# A helical minibinder against a DUF3168 protein

The target was a DUF3168 domain-containing protein from Sphingomonadaceae, possibly represented here by a single domain.

Target sequence: MSGADVVTGSDIIGALLRGYEPLTRFVPSDRIKAGRLGTTPLPALVITMISSVDRQTLKRGRMVRRTDRISVTVRAESHRDRKFAIRLIRLACADRTGRIAGAERVSVLTAGKGPEVDGPADSFEQAQDFKVSFDEPAF

Starting binder, 67 residues: QSLSPAEYRARRDAIYDLANDYFDEVDEIREEAREEAGGEMSEEEREELERRLDEAYQEFLRALRAV

The predicted pose of the binder on its target:
């Protein structure tokens, strides 16, 4: 609940984004935020958990399969920057598998893009969604 | 360091050009691998593909770091 000992889909996505150097050269790591962008210099990304679902089996008890729907929102100064950032985000995260951010059996799939919209101060926004599945210790 | 608006845009354009060249190279490498395999890839073919992709990525990173 506090986040210190529990890995979330947001933690997994954050690790993938910050670990993909082409992205961090375009969007510095200190502009990749969780929850809220505020007045972060552009281009910037915000990672938001949209939903979380556990698929629990009665016979195992030790591990549950968890799927988090995570949205990564770009805020950029131009349409071109927005489009380029979305492409880098997809390259960093899509189809990743394995052990990531301490979570086991991670699987990341794209789950659609949001609309291209205007943001504050005539900025350009769009979200790329992912479904992040992983094993979580039961309890 | 502070760059003029024009200098900033030029640097950003260089990053775009490098990235697009890299994307094209990856597409070419993958297409060649598919043509050579003709079907399901052998382990040797997958290893060679991975090596070529990694080499292309490392070249891309070196170029990015010089911008």
């Amino acid at each position: 609940m506090s986040g210190a000992d529990v890995v979330t889909g947001s933690d997994i996505i954050g690790a993938l984004l910050r670990g993909y150097e082409p992205l961090t050269r375009f969007v510095p790591s200190d502009r990749i935020k969780a929850g809220r962008l505020g007045t972060t210099p552009l281009p910037a990304l915000v990672i938001t958990m949209i939903s979380s679902v556990d698929r629990q089996t009665l016979k195992r008890g030790r591990m549950v399969r968890r799927t988090d729907r995570i949205s990564v929102t770009v805020r950029a100064e131009s349409h071109r920057d927005r489009k380029f950032a979305i492409r880098l985000i997809r390259l960093a995260c899509a189809d990743r598998t394995g052990r990531i951010a301490g979570a086991e059996r991670v699987s990341v799939l794209t789950a659609g893009k949001g609309p291209e919209v205007d943001g504050p101060a005539d900025s350009f926004e769009q979200a790329q969604d992912f479904k992040v599945s992983f094993d979580e210790p039961a309890f | 360091q502070s760059l003029s608006p024009a200098e900033y845009r030029a640097r950003r354009d260089a990053i775009y050009d490098l990235a697009n060249d890299y994307f094209d190279e990856v597409d070419e490498i993958r297409e060649e691998a598919r043509e050579e395999a003709g079907g399901e890839m052998s382990e040797e073919e997958r290893e060679e593909l991975e090596r070529r992709l990694d080499e292309a990525y490392q070249e891309f990173l070196r170029a990015l770091r010089a911008v």

The target's site combined nonpolar side chains (P22, F26, F84, L91) with charged ones (E21, R25, R80, D81, R87). The binder's first helix lay against target F26 and the stretch from R80 to L91, while its second helix met target Y20, E21 and P22. All structures and binding outcomes described here were computational predictions, not laboratory measurements.

Each step was compared with the parent sequence, the best design up to that point.

## 1. Position 65

Replacing R with N at position 65 was predicted to destabilize the complex greatly. The arginine, on the second helix, had formed a salt bridge with target E21 despite lying near target R25. Short, neutral asparagine probably could not replace that pairing, although the variant had no reliable modelled placement.

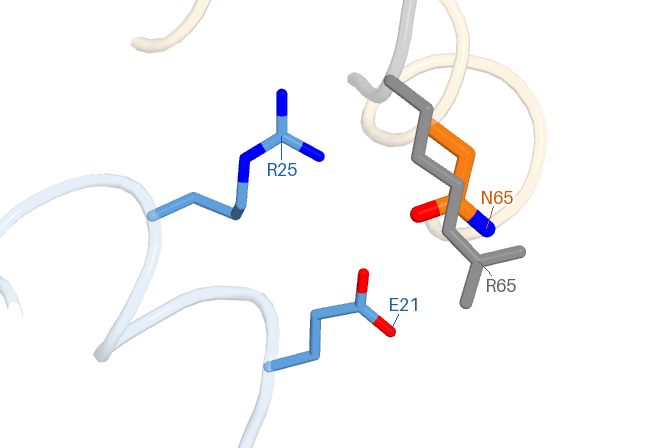
R to N at position 65 near target E21 and R25, with the old side chain gray, the new one orange and target residues blue. Dashes in these pictures mark polar contacts in a single prediction; the discussion ignores those that don't recur across predictions.

## 2. Positions 13 and 64

With D to E at position 13 and L to D at position 64, computed binding fell sharply. Binder D13 had paired with target R80, and binder L64 had rested on target P22. A charge against proline's nonpolar ring was plausibly costly, but the geometry was uncertain and neither replacement was isolated here.

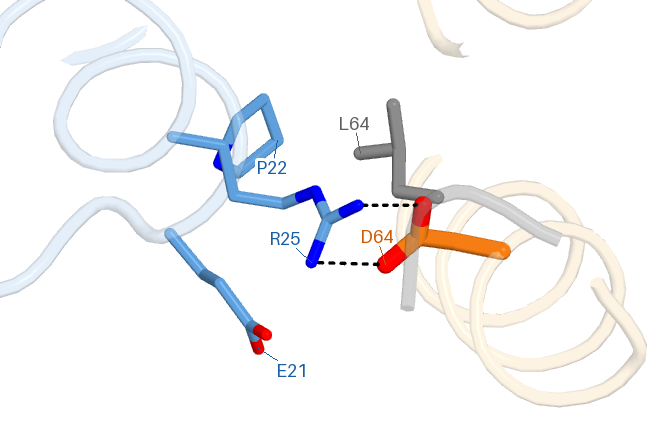
L to D at position 64, with target E21, P22 and R25.

## 3. Position 19

A to V at position 19 was predicted to be damaging. This first-helix alanine had sat against target F84. No dependable arrangement emerged, but branched valine may have crowded the ring or suited the helix less well.

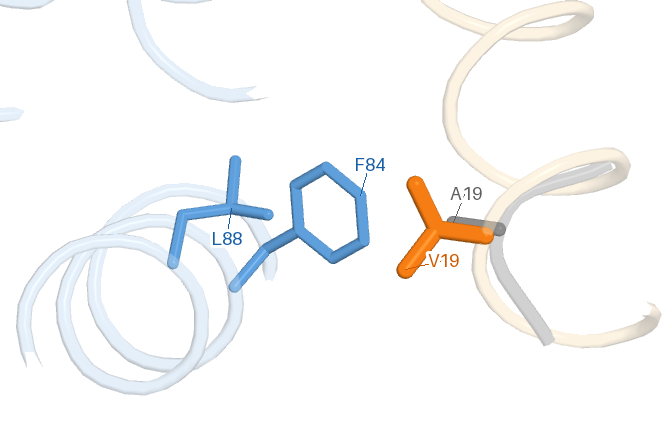
A to V at position 19, with target F84 and L88.

## 4. Positions 13 and 64

D to S at position 13 with L to A at position 64 was predicted to be severely damaging. Serine lacked the charge to pair with target R80, and alanine offered target P22 less surface. Either loss could have explained the poorly defined complex.

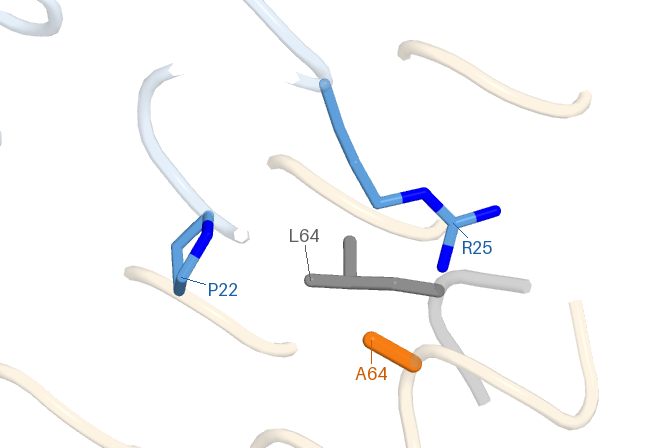
L to A at position 64, with target P22 and R25.

## 5. Positions 1 and 20

Q to S at position 1 with N to Y at position 20 was predicted to stabilize the complex. Position 1, in a loop, made no lasting target contact in either form, whereas position 20 gained one with target F84. Aromatic packing was a plausible explanation, though neither replacement was tested alone. Both entered the parent sequence.

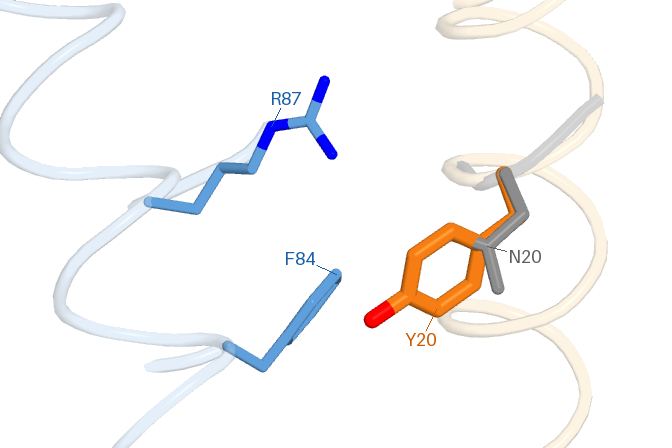
N to Y at position 20, with target F84 and R87.

## 6. Position 64

Computed binding went down with L to M at position 64. Both side chains lay against target P22 and R25, so the contacts did not explain the decline. Flexible methionine perhaps fitted less snugly than leucine.

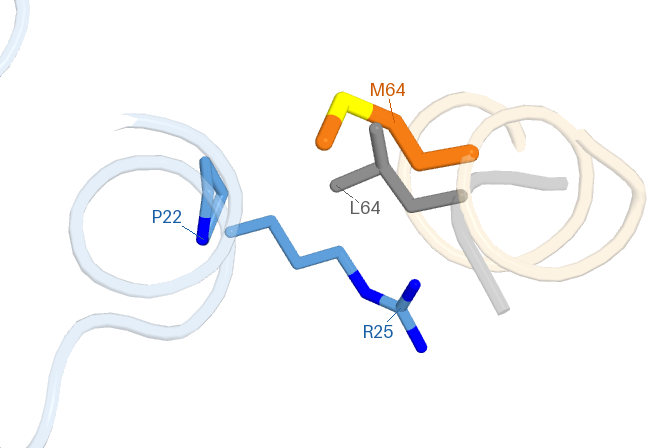
L to M at position 64, with target P22 and R25.

## 7. Position 61

L to K at position 61 was predicted to destabilize the complex strongly. The second-helix leucine had packed against target E21 and P22. Lysine might have paired with the glutamate, but the variant could not be placed reliably, suggesting that nonpolar packing mattered more.

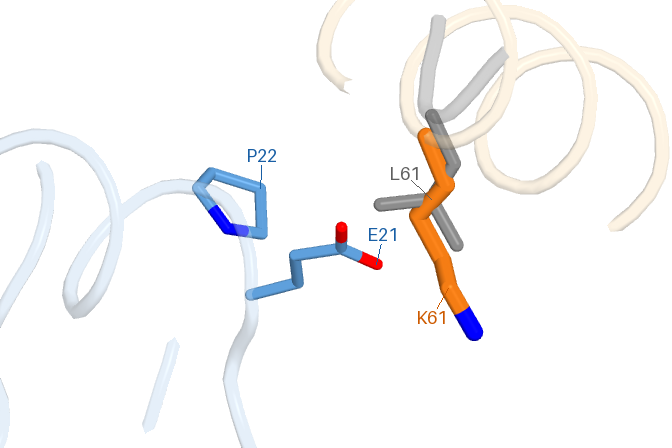
L to K at position 61, with target E21 and P22.

## 8. Position 61

L to D at position 61 sent computed binding steeply down. The geometry was unresolved, but aspartate would have covered target P22 poorly and could have repelled target E21. Losses with both charges pointed to a need for leucine's hydrocarbon surface.

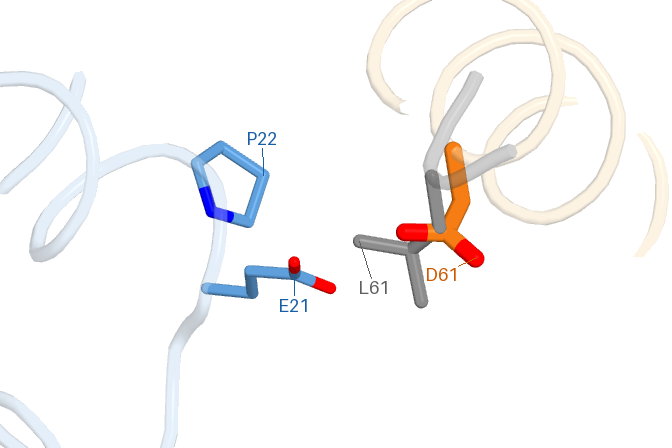
L to D at position 61, with target E21 and P22.

## 9. Positions 23 and 64

F to D at position 23 with L to W at position 64 was predicted to be highly damaging. Binder F23 had spanned target F84, R87 and L91. Aspartate removed that aromatic surface, while tryptophan may have crowded target P22 and R25. No clear binding mode remained, and the effects were inseparable.

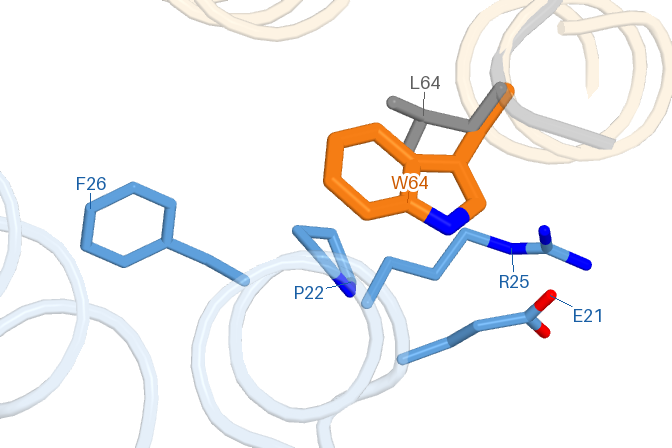
L to W at position 64, overlaid on the earlier design's pose, with target E21, P22, R25 and F26.

## 10. Position 17

Computed binding went up with D to P at position 17. Neither residue held a target contact, and proline usually strains a helix, so the benefit was presumably indirect. Elsewhere, binder Y8 gained a hydrogen bond to the backbone of target F26 and packing against target P43, while binder R12 gained a salt bridge with target E77. The proline was carried forward.

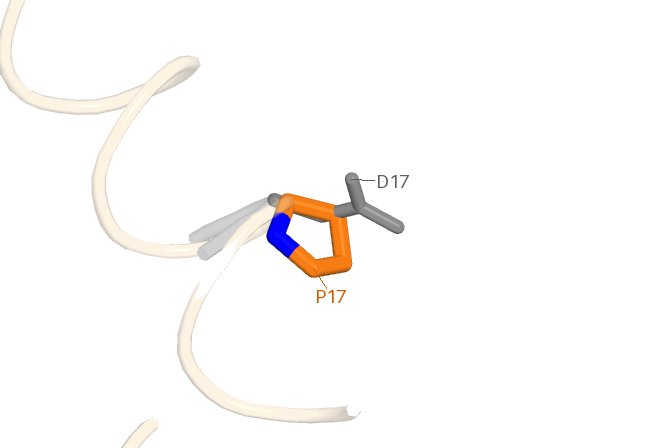
D to P at position 17, with no target residue near enough to draw.

## 11. Position 64

L to Q at position 64 was predicted to destabilize the complex severely. Glutamine kept leucine's contacts with target P22 and R25 and added a hydrogen bond to the P22 backbone. Other gains included a salt bridge from binder D27 to target R87, but binder R12 lost target E77, and binder I15 lost target R25 and F84. The additions apparently could not offset those losses or the greater polarity.

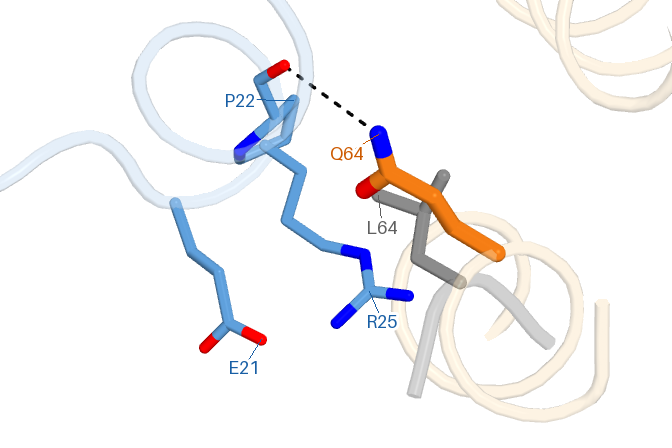
L to Q at position 64, with target E21, P22 and R25.

## 12. Position 13

D to E at position 13 was predicted to be advantageous. By now the aspartate only grazed target R80, whereas glutamate, one methylene longer, formed a salt bridge with it. The added reach probably helped, which also cast suspicion on position 64 in step 2. E13 joined the parent sequence.

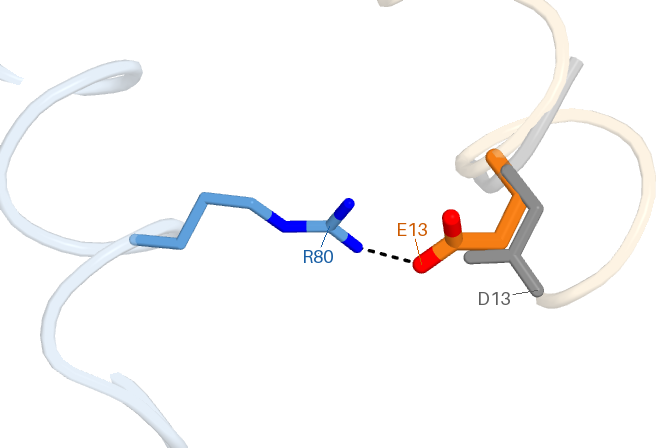
D to E at position 13, with target R80.

## 13. Position 64

With L to V at position 64, computed binding dropped far below that of the parent sequence. Valine still touched target R25, but the binder's backbone hydrogen bond to that residue and its packing against target P22 disappeared. Valine seemed too short to span both.

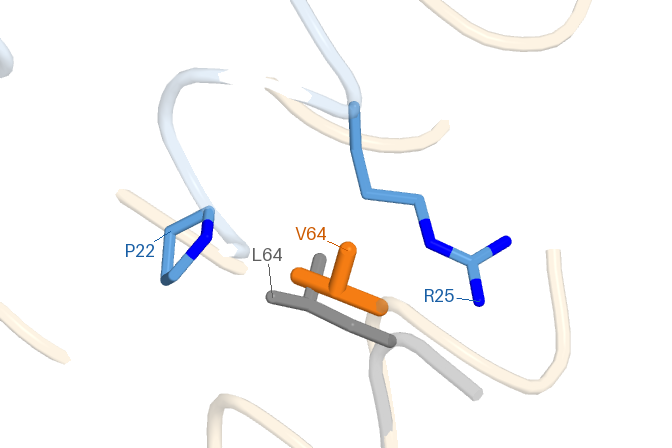
L to V at position 64, with target P22 and R25.

## 14. Position 14

A to K at position 14 was predicted to destabilize the complex. Neither first-helix residue engaged the target steadily, and binder Y16 even gained hydrogen bonds to the backbone of target R80 and D81. The contacts left this result unexplained.

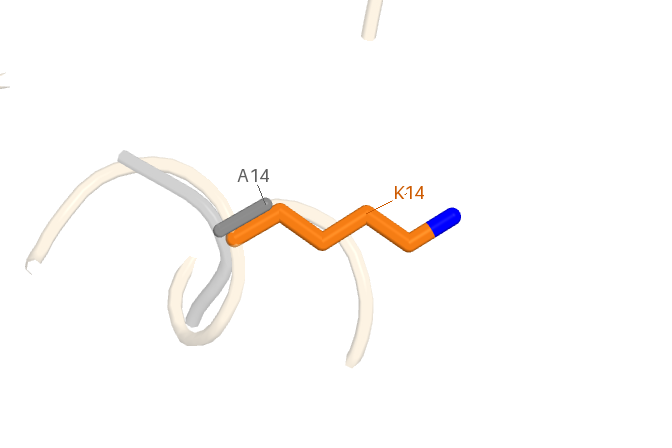
A to K at position 14, with no target residue near enough to draw.

## 15. Position 16

Y to D at position 16 was predicted to be very damaging. The tyrosine had nestled against target F26, R80 and F84 and hydrogen-bonded to target D81. The binder shifted, its aspartate met target Y20 instead, and binder Y8 left target P28 and R31. The ring had probably anchored the first helix.

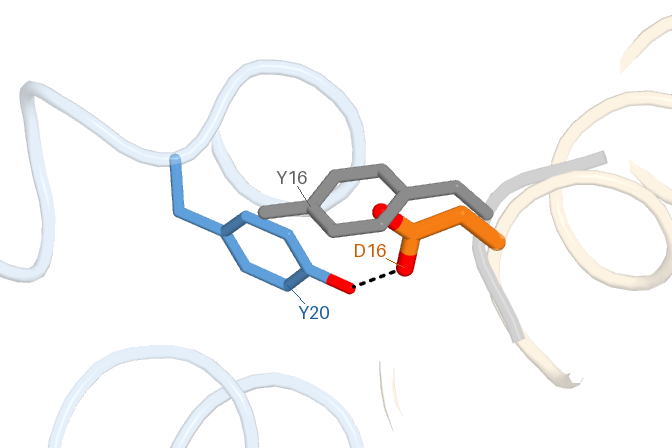
Y to D at position 16 near target Y20, with the old binder overlaid on the new pose.

## 16. Positions 12 and 64

R to K at position 12 with L to V at position 64 lowered computed binding greatly. Lysine kept target F26, lost target P43 and paired with target D81 instead of E77. Valine again missed target P22. Because valine alone had been so costly, lysine's effect could not be judged.

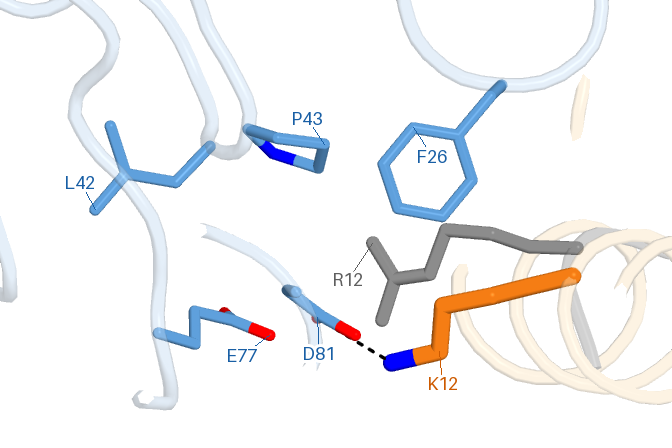
R to K at position 12, with target F26, P43, E77 and D81.

## 17. Position 31

E to A at position 31 was predicted to be tolerated, leaving computed binding about level. Neither side chain made a persistent target contact, consistent with a first-helix position outside the interface. The parent sequence kept its glutamate.

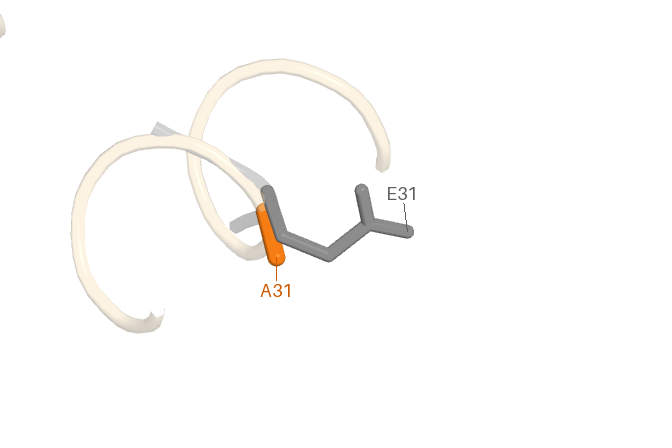
E to A at position 31, with no target residue near enough to draw.

## 18. Positions 61 and 64

L to V at both positions 61 and 64 was predicted to destabilize the complex greatly. Both leucines had covered target P22, which shorter valines probably reached poorly, although no trustworthy placement emerged. Position 64 alone could have accounted for the loss.

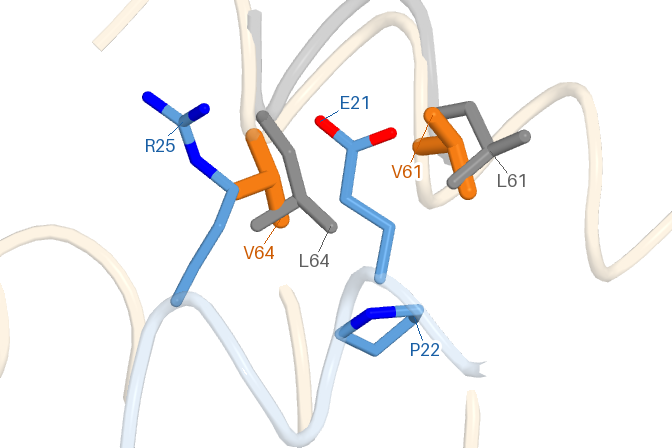
L to V at positions 61 and 64, with target E21, P22 and R25.

## 19. Positions 16 and 65

After Y to L at position 16 and R to M at position 65, computed binding fell steeply. Leucine lacked the aromatic ring and the hydroxyl that had bonded to target D81, while methionine offered target E21 no charge. The arrangement was uncertain, and either replacement could have been responsible.

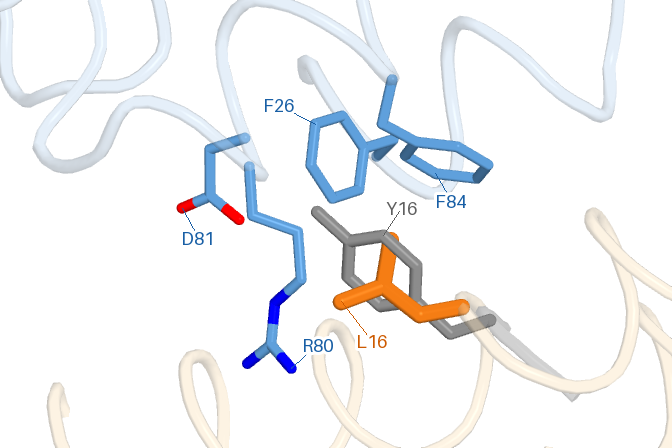
Y to L at position 16, with target F26, R80, D81 and F84.

## The resulting design and the target's preferences

The best design came from step 12 and was predicted to bind far better than the start. It carried Q to S at position 1, D to E at position 13, D to P at position 17 and N to Y at position 20.

Final sequence: SSLSPAEYRARREAIYPLAYDYFDEVDEIREEAREEAGGEMSEEEREELERRLDEAYQEFLRALRAV

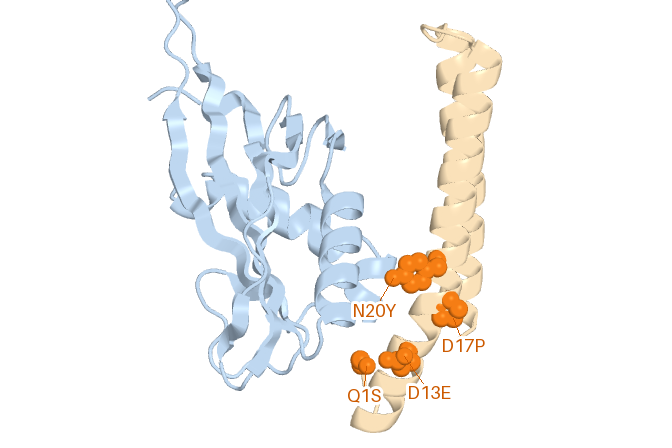
The final complex, with the target pale blue, the binder pale orange and side chains differing from the start as orange spheres.

On the binder's first helix, the predictions favored Y16 against target F26, R80, D81 and F84, a small residue at position 19, and a glutamate at position 13 long enough to reach target R80. Binder I15 and F23 added nonpolar packing around target F84, while binder Y8 and R12 reached the target's loops. P17 was favored without direct contact. Binder Y20 was favored only as a pair with S1, and its contact with target F84 did not persist in the final model.

On the second helix, binder Y57, F60, L61 and L64 surrounded target P22, and binder R65 paired with target E21. The predictions favored keeping that arginine and both leucines, with even methionine falling short at position 64. They argued against charge at position 61, shorter or polar side chains at position 64, lysine at position 14, and loss of the tyrosine at position 16.